Scientist: How can a helical binder cover a site where hydrophobic side chains lie among charges and exposed backbone? The target is a putative restriction endonuclease domain-containing protein from Anaerolineaceae bacterium 4572_78.

Target sequence: MMLWCRQLKNKELIMPSFNHSLIQARLINKLSRFEQYNVHSELTLSIDGKDYVPDIALYPKRQTDWFRDTIKMTEMPEMVIEVISPTQSINEIINKFEIYFESGIKSCWLVEPFPNIIVVCHSPKEKQSFSSGDVIDETLNIRFHLKDLFE

Starting minibinder: NRILEEIERVRRIIAEGFVMLMDVASELRRVRRRRRGRSRRDEEEEEELERLYDELERALEELREEASRLWEEYAEEEFN

Computed backbone of the complex, before any changes:
Amino acid sequence: MMLWCRQLKNKELIMPSFNHSLIQARLINKLSRFEQYNVHSELTLSIDGKDYVPDIALYPKRQTDWFRDTIKMTEMPEMVIEVISPTQSINEIINKFEIYFESGIKSCWLVEPFPNIIVVCHSPKEKQSFSSGDVIDETLNIRFHLKDLFE
Amino acid sequence: NRILEEIERVRRIIAEGFVMLMDVASELRRVRRRRRGRSRRDEEEEEELERLYDELERALEELREEASRLWEEYAEEEFN
Repeated sequence: MMLWCRQLKNKELIMPSFNHSLIQARLINKLSRFEQYNVHSELTLSIDGKDYVPDIALYPKRQTDWFRDTIKMTEMPEMVIEVISPTQSINEIINKFEIYFESGIKSCWLVEPFPNIIVVCHSPKEKQSFSSGDVIDETLNIRFHLKDLFE
Repeated sequence: NRILEEIERVRRIIAEGFVMLMDVASELRRVRRRRRGRSRRDEEEEEELERLYDELERALEELREEASRLWEEYAEEEFN
């Protein structure tokens, strides 16, 4: 009861800001141009009995069954993105990314709206930051200009 | 534009700093997971990593404040 109430309080206290919501929308728009993927926002993943809701998740393009819906995915996406608010700790993000990688997710992106940077992670020890030019994820064959998100 | 170039320099340093902070956090998690058989060396390593994490976090906050000041300066020049 107490742990469940604390988790609900934390979710209610994490409110997307004006800039966070804009960047999330721009990411969804840009990533939707990659025809090999379906882009999902705020999809619930179930990993080892716990729920996780990354801001963005990418699955391989597939036929959608509109008559059979899945509320909590046990099949993992290829990639997730977390857009960071100032109230979130880096430790919490690292803990989530390690769980995501252990579950089979191939790429995790950390996006900081201010000061307009992206960190692309392929494992807990394989990371690259991007502050100018193109953001590149070679594993998923994704590439676009950082300015498309932040300008 | 000189202000934009300085903003880009500071942003690059912040981006590299984030990777370092994430690396330290990952290593801290690894050291903390060694519950059984924890040696004195493990405790010393944890304390060193905690100090490094705190120092990096403070440095990044100072850099973010610098970037904010530069951005405000840029905005004032563009509109005045």

Colleague: All structures and binding outcomes here are computed, and none is measured. Each candidate is compared with the reference, the best design so far. Substituted residues are the binder's, and the partners they touch are the target's.

Scientist: Take E to Q at position 16 and S to N at 26, in the first helix. E16 grazes S129, and S26 hydrogen-bonds to E98. Where does this candidate land?

Colleague: On par in predicted binding, so the reference stays. N26 bonds to the P124 backbone instead, and binder R33 pairs with E98, perhaps compensating.

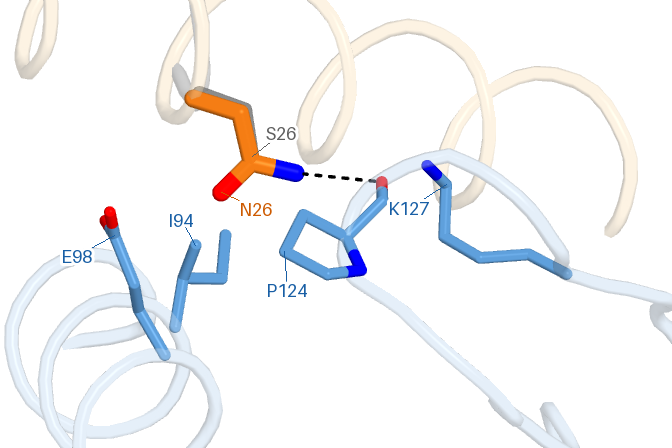
S to N at position 26 near target E98 and P124, with the old side chain gray, the new orange and target residues blue. These views use one predicted model apiece and draw its polar contacts as dashes; the text counts only contacts that most of the models share.

Scientist: Do D to E at 23 and, in the second helix, R to I at 64 weaken the interaction? The originals form salt bridges with K127 and E112, respectively.

Colleague: No, it is essentially unaffected in the model. Both bridges go, while I64 rests against F114. That packing may offset the loss.

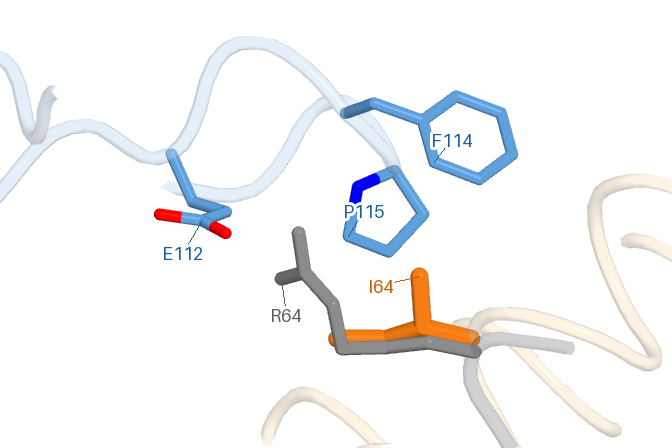
R to I at position 64, with target E112, F114 and P115.

Scientist: Consider A to N at 15, R to V at 64 and S to V at 68, replacing contacts with I117, E112 and F114. True or false: this outperforms the reference.

Colleague: False, it is predicted to underperform badly. No reliable bound arrangement emerges, so contacts cannot explain why.

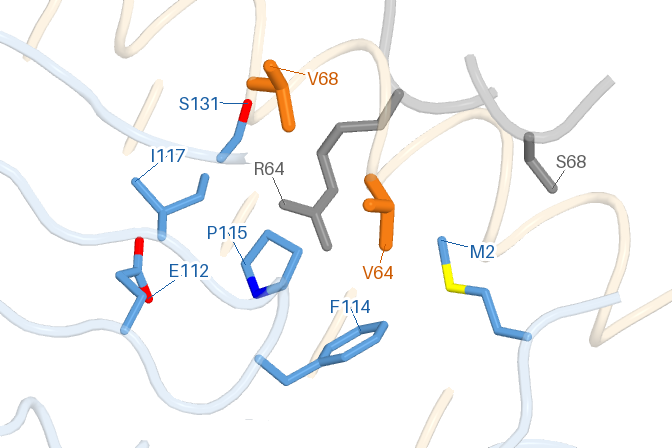
R to V at position 64 and S to V at 68, with target E112 and F114.

Scientist: R11 hydrogen-bonds to the backbone of P115, N116 and S131, and R64 pairs with E112. Would R to L at 11 with R to Y at 64 impair recognition?

Colleague: Yes, severely, by prediction. L11 touches P115, and Y64 touches F114 and P115. Leucine's side chain cannot donate hydrogen bonds, a plausible cost.

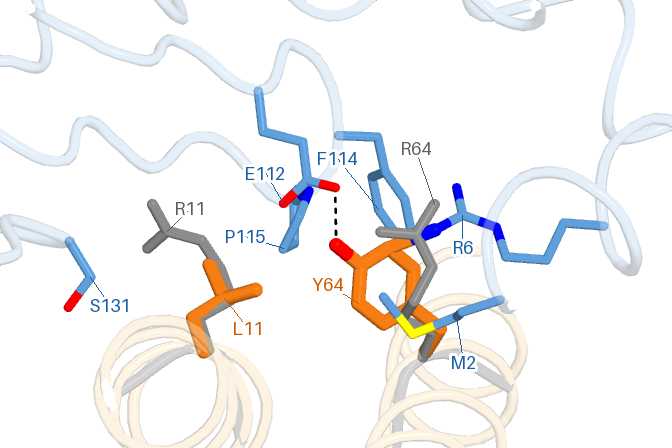
R to L at position 11 and R to Y at 64 near target E112, F114 and P115, with the old binder overlaid on the new pose.

Scientist: F18 sits against I90, E112 and I117, while R30 has no steady partner. Should I worry about F to T at 18 with R to E at 30?

Colleague: No, predicted binding improves greatly, and this becomes the reference. T18 only brushes the surface, but binder A15 gains a backbone hydrogen bond to S129, V19 reaches V119, and M22 reaches I90. Removing the ring may let the helix settle closer. E30 has no steady partner either, though its charge could contribute.

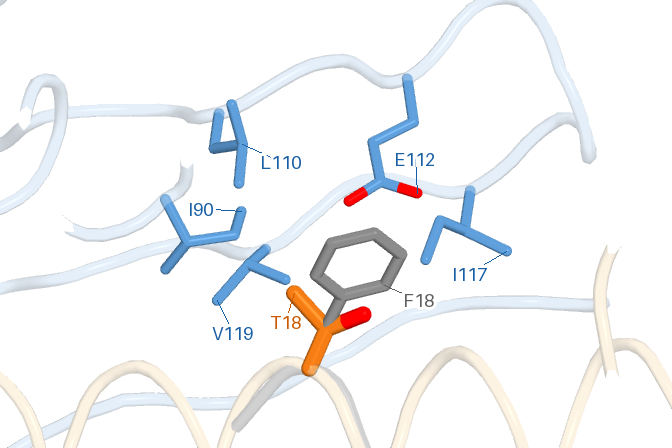
F to T at position 18, with target I90, L110, E112, I117 and V119.

Scientist: Where does A to V at 15 with E to R at 16 land? A15 touches I117 and bonds to S129, which E16 grazes.

Colleague: Far below the reference, as modelled. V15 contacts P115, I117 and S131, but the S129 bond disappears, and R16 finds no partner. The branched valine may push the helix away.

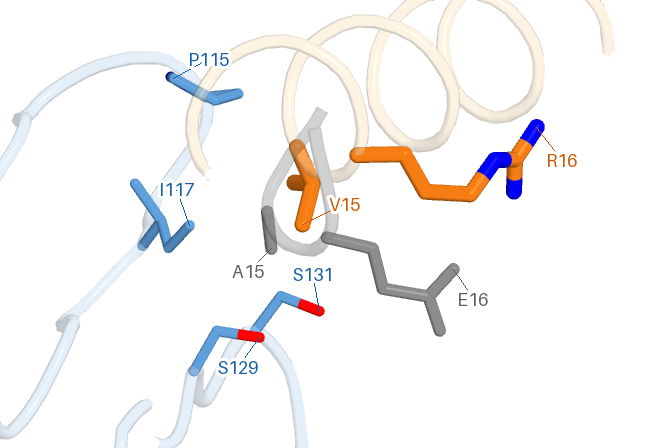
A to V at position 15 and E to R at 16, with target I117 and S129.

Scientist: Do A to Y at 15, T to W at 18 and A to M at 25 weaken the interaction? The alanines sit on I117 and I94, and T18 skims the hydrophobic patch.

Colleague: Yes, the predicted loss is large. The binder adopts another pose, with both rings against P86 and M25 without a partner. The original fit probably cannot accommodate this bulk.

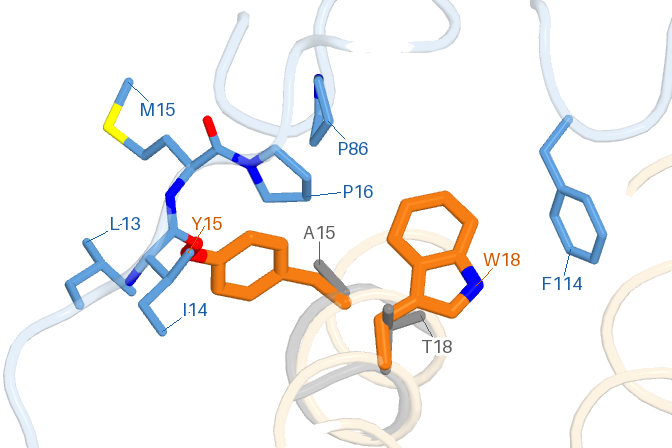
A to Y at position 15 and T to W at 18 near target P86 and F114, with the old binder overlaid on the new pose.

Scientist: M22 nestles among I90, I94, F97, L110, V119 and K127. D23 pairs with K127, and E16 grazes S129. True or false: E to I at 16, M to F at 22 and D to Q at 23 together beat the reference.

Colleague: False, the prediction is far worse. F22 gains C121 but loses I90 and V119, and Q23 cannot form a salt bridge. A rigid ring may fit this pocket less well than flexible methionine.

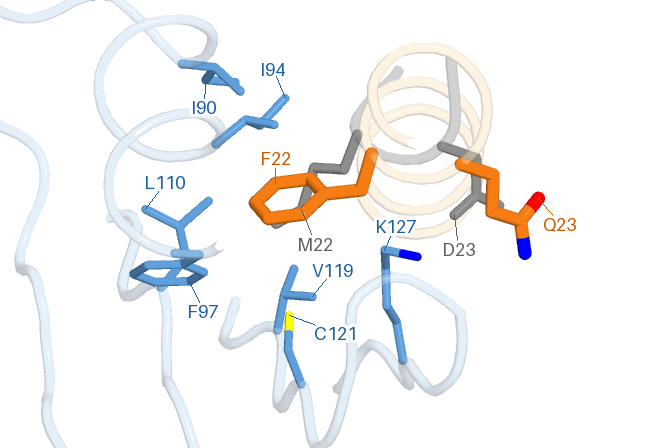
M to F at position 22 and D to Q at 23, with target I90, V119, C121 and K127.

Scientist: Suppose I claim that R to M at 12 with W to Y at 71 impairs recognition. The originals lightly touch S131 and F114.

Colleague: Not true, predicted recognition stays steady. M12 still just brushes S131, and Y71 leans on F114. Both positions seem peripheral.

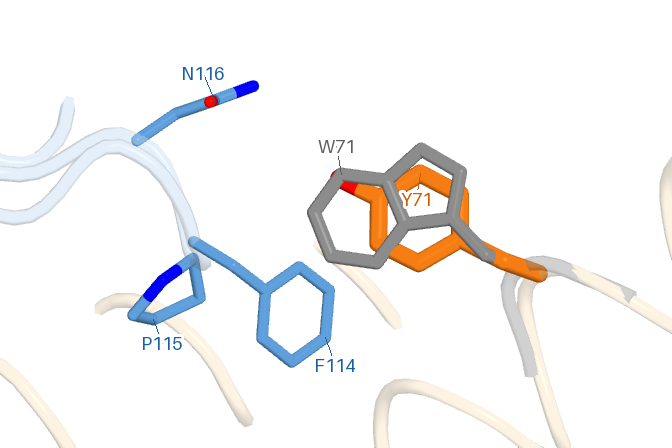
W to Y at position 71, with target F114, P115 and N116.

Scientist: Might S to T at 26, R to P at 29 and S to P at 68 wreck binding? S26 and R29 engage E98, R29 also touches N95, and S68 grazes F114.

Colleague: Yes, binding is predicted to worsen sharply. T26 meets P124 and P68 meets F114, but P29 has no partner. Proline lacks the amide hydrogen that helices use, so both helices may be strained.

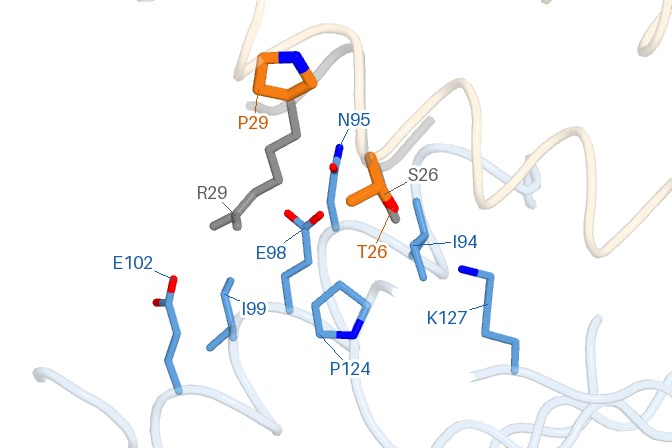
S to T at position 26 and R to P at 29, with target N95, E98 and P124.

Scientist: Where does A to L at 15 with L to V at 21 land? A15 contacts I117 and S129, and L21 contacts I90.

Colleague: Far below, in the prediction. The new residues keep those neighbors, but L15 lacks the S129 hydrogen bond, and binder V19 loses V119, K127 and S129. Extra bulk at 15 again seems to lift the helix.

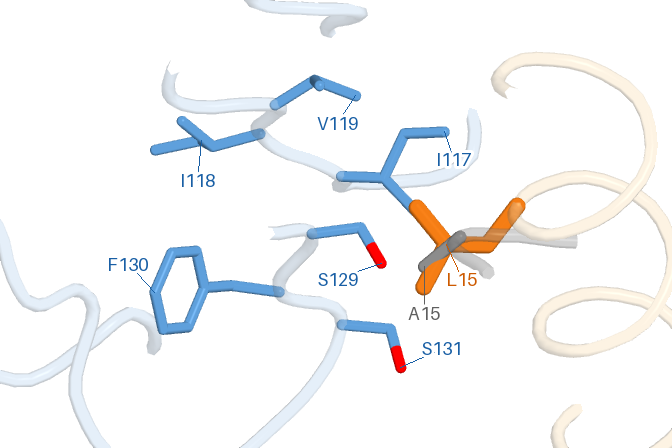
A to L at position 15, with target I117, V119 and S129.

Scientist: Do R to S at 11 and L to N at 21 weaken the interaction? They replace the arginine's backbone bonds and the leucine on I90.

Colleague: Yes, the model shows a clear drop. S11 appears too short to make those bonds. N21 still touches I90, though an amide probably suits that nonpolar partner less.

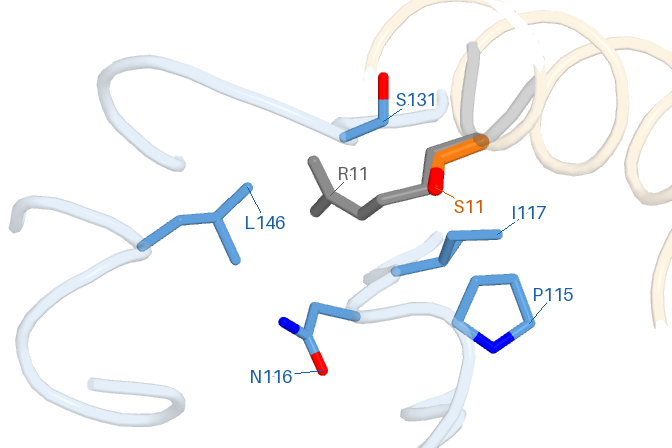
R to S at position 11, with target P115, N116 and S131.

Scientist: Take R to M at 11, M to F at 22 and E to D at 57. R11 grips target backbone, M22 fills its pocket, and E57 has no steady contact. Does this outperform the reference?

Colleague: No, it is expected to fall far short. M11 touches P115 without hydrogen bonding, and F22 again misses I90 and V119. Either loss could be responsible.

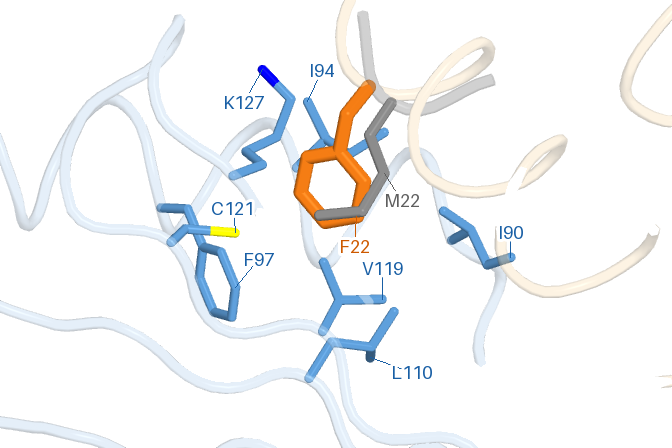
M to F at position 22, with target I90, F97, V119 and C121.

Scientist: I claim R to Q at 11, M to L at 22 and Y to I at 53 impair recognition. Besides the backbone grip and the pocket, they alter Y53's hydrogen bond to N91. True?

Colleague: True, predicted recognition is plainly impaired. Q11 bonds only to P115, L22 keeps just I90 and K127, and I53 merely brushes I90 and N91. Each apparently does only part of the old job.

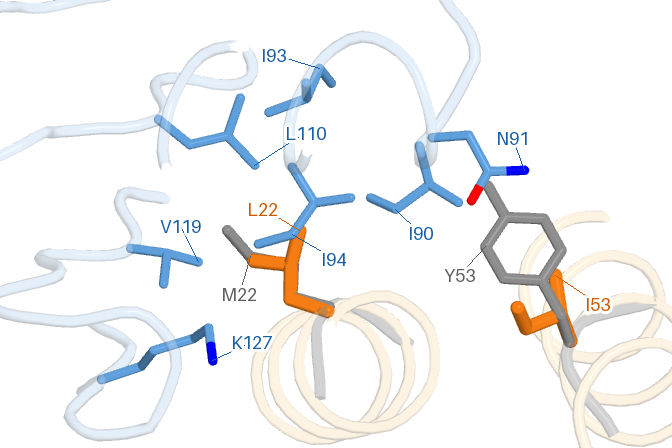
M to L at position 22 and Y to I at 53, with target I90, N91 and K127.

Scientist: Should I worry about I to N at 14 with M to Y at 22? I14 lies on P115, and M22 in the hydrophobic pocket.

Colleague: Yes, computed binding is much worse. N14 stays on P115, while Y22 shifts toward C121 and P124, losing I90, L110 and V119. This ring also seems a poor fit.

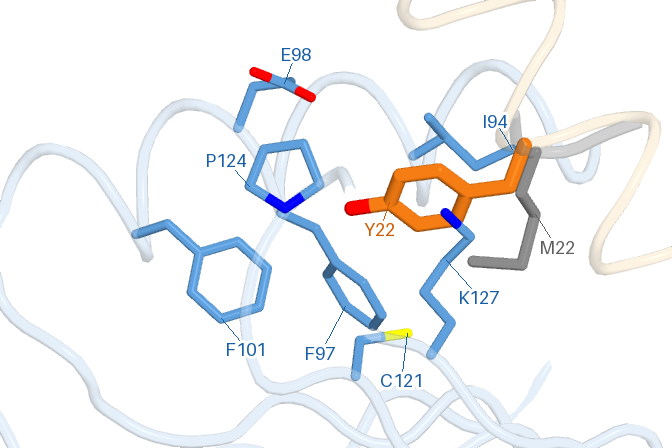
M to Y at position 22, with target F97, C121 and P124.

Scientist: Where do I to R at 13, S to V at 26 and R to N at 29 land? I13 has no steady partner, S26 bonds to E98, and R29 contacts N95 and pairs with E98.

Colleague: Clearly above in predicted binding, making this the reference. V26 fits against I94, P124 and K125, and N29 hydrogen-bonds to N95 and E98, while R13 has no steady partner. Valine may extend the nonpolar contact as asparagine satisfies the polar rim, though their effects are not separable.

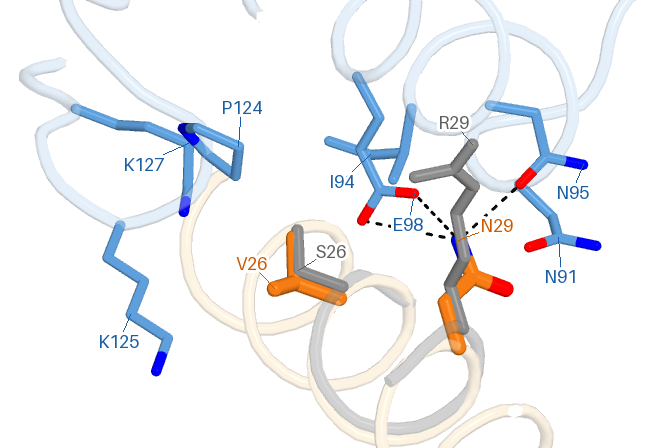
S to V at position 26 and R to N at 29, with target I94, N95, E98, P124 and K125.

Scientist: Do E to R at 5 and A to L at 67 weaken the interaction? E5 has no steady contact, and A67 touches F114.

Colleague: No, the prediction is essentially unchanged, so the reference stays. L67 adds P115, but covering more of this edge apparently gains little.

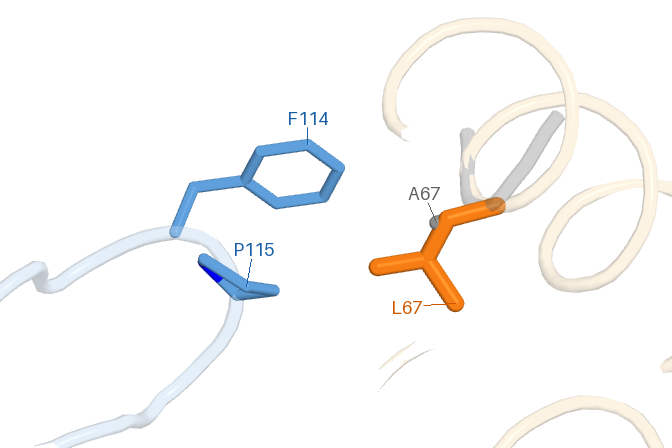
A to L at position 67, with target F114 and P115.

Scientist: Which design is best overall?

Colleague: The one carrying F to T at 18, R to E at 30, I to R at 13, S to V at 26 and R to N at 29. It is predicted to bind far better than the start.

Its sequence: NRILEEIERVRRRIAEGTVMLMDVAVELNEVRRRRRGRSRRDEEEEEELERLYDELERALEELREEASRLWEEYAEEEFN

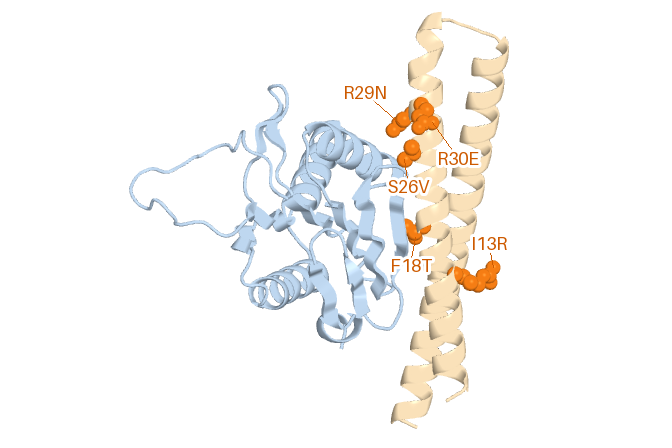
The final complex, with the target pale blue, the binder pale orange and side chains that differ from the start as orange spheres.

Scientist: What does this target want from a binder?

Colleague: The predictions favor a close-lying first helix, with small residues at 15 and 18, flexible M22 in the pocket around F97 and V119, and R11 reaching the backbone of P115, N116 and S131. Nonpolar V19, L21, A25 and V26 extend the packing. At the rim, binder N29 bonds to N95 and E98, while D23, E30 and R33 pair with K127, K125 and E98. The second helix supplies Y53 against N91 and more tolerant contacts around F114.

The predictions argue against bulk at 15 and 18, rings at 22, replacing R11, and prolines within helices. Every candidate combines substitutions, so these individual preferences remain inferences.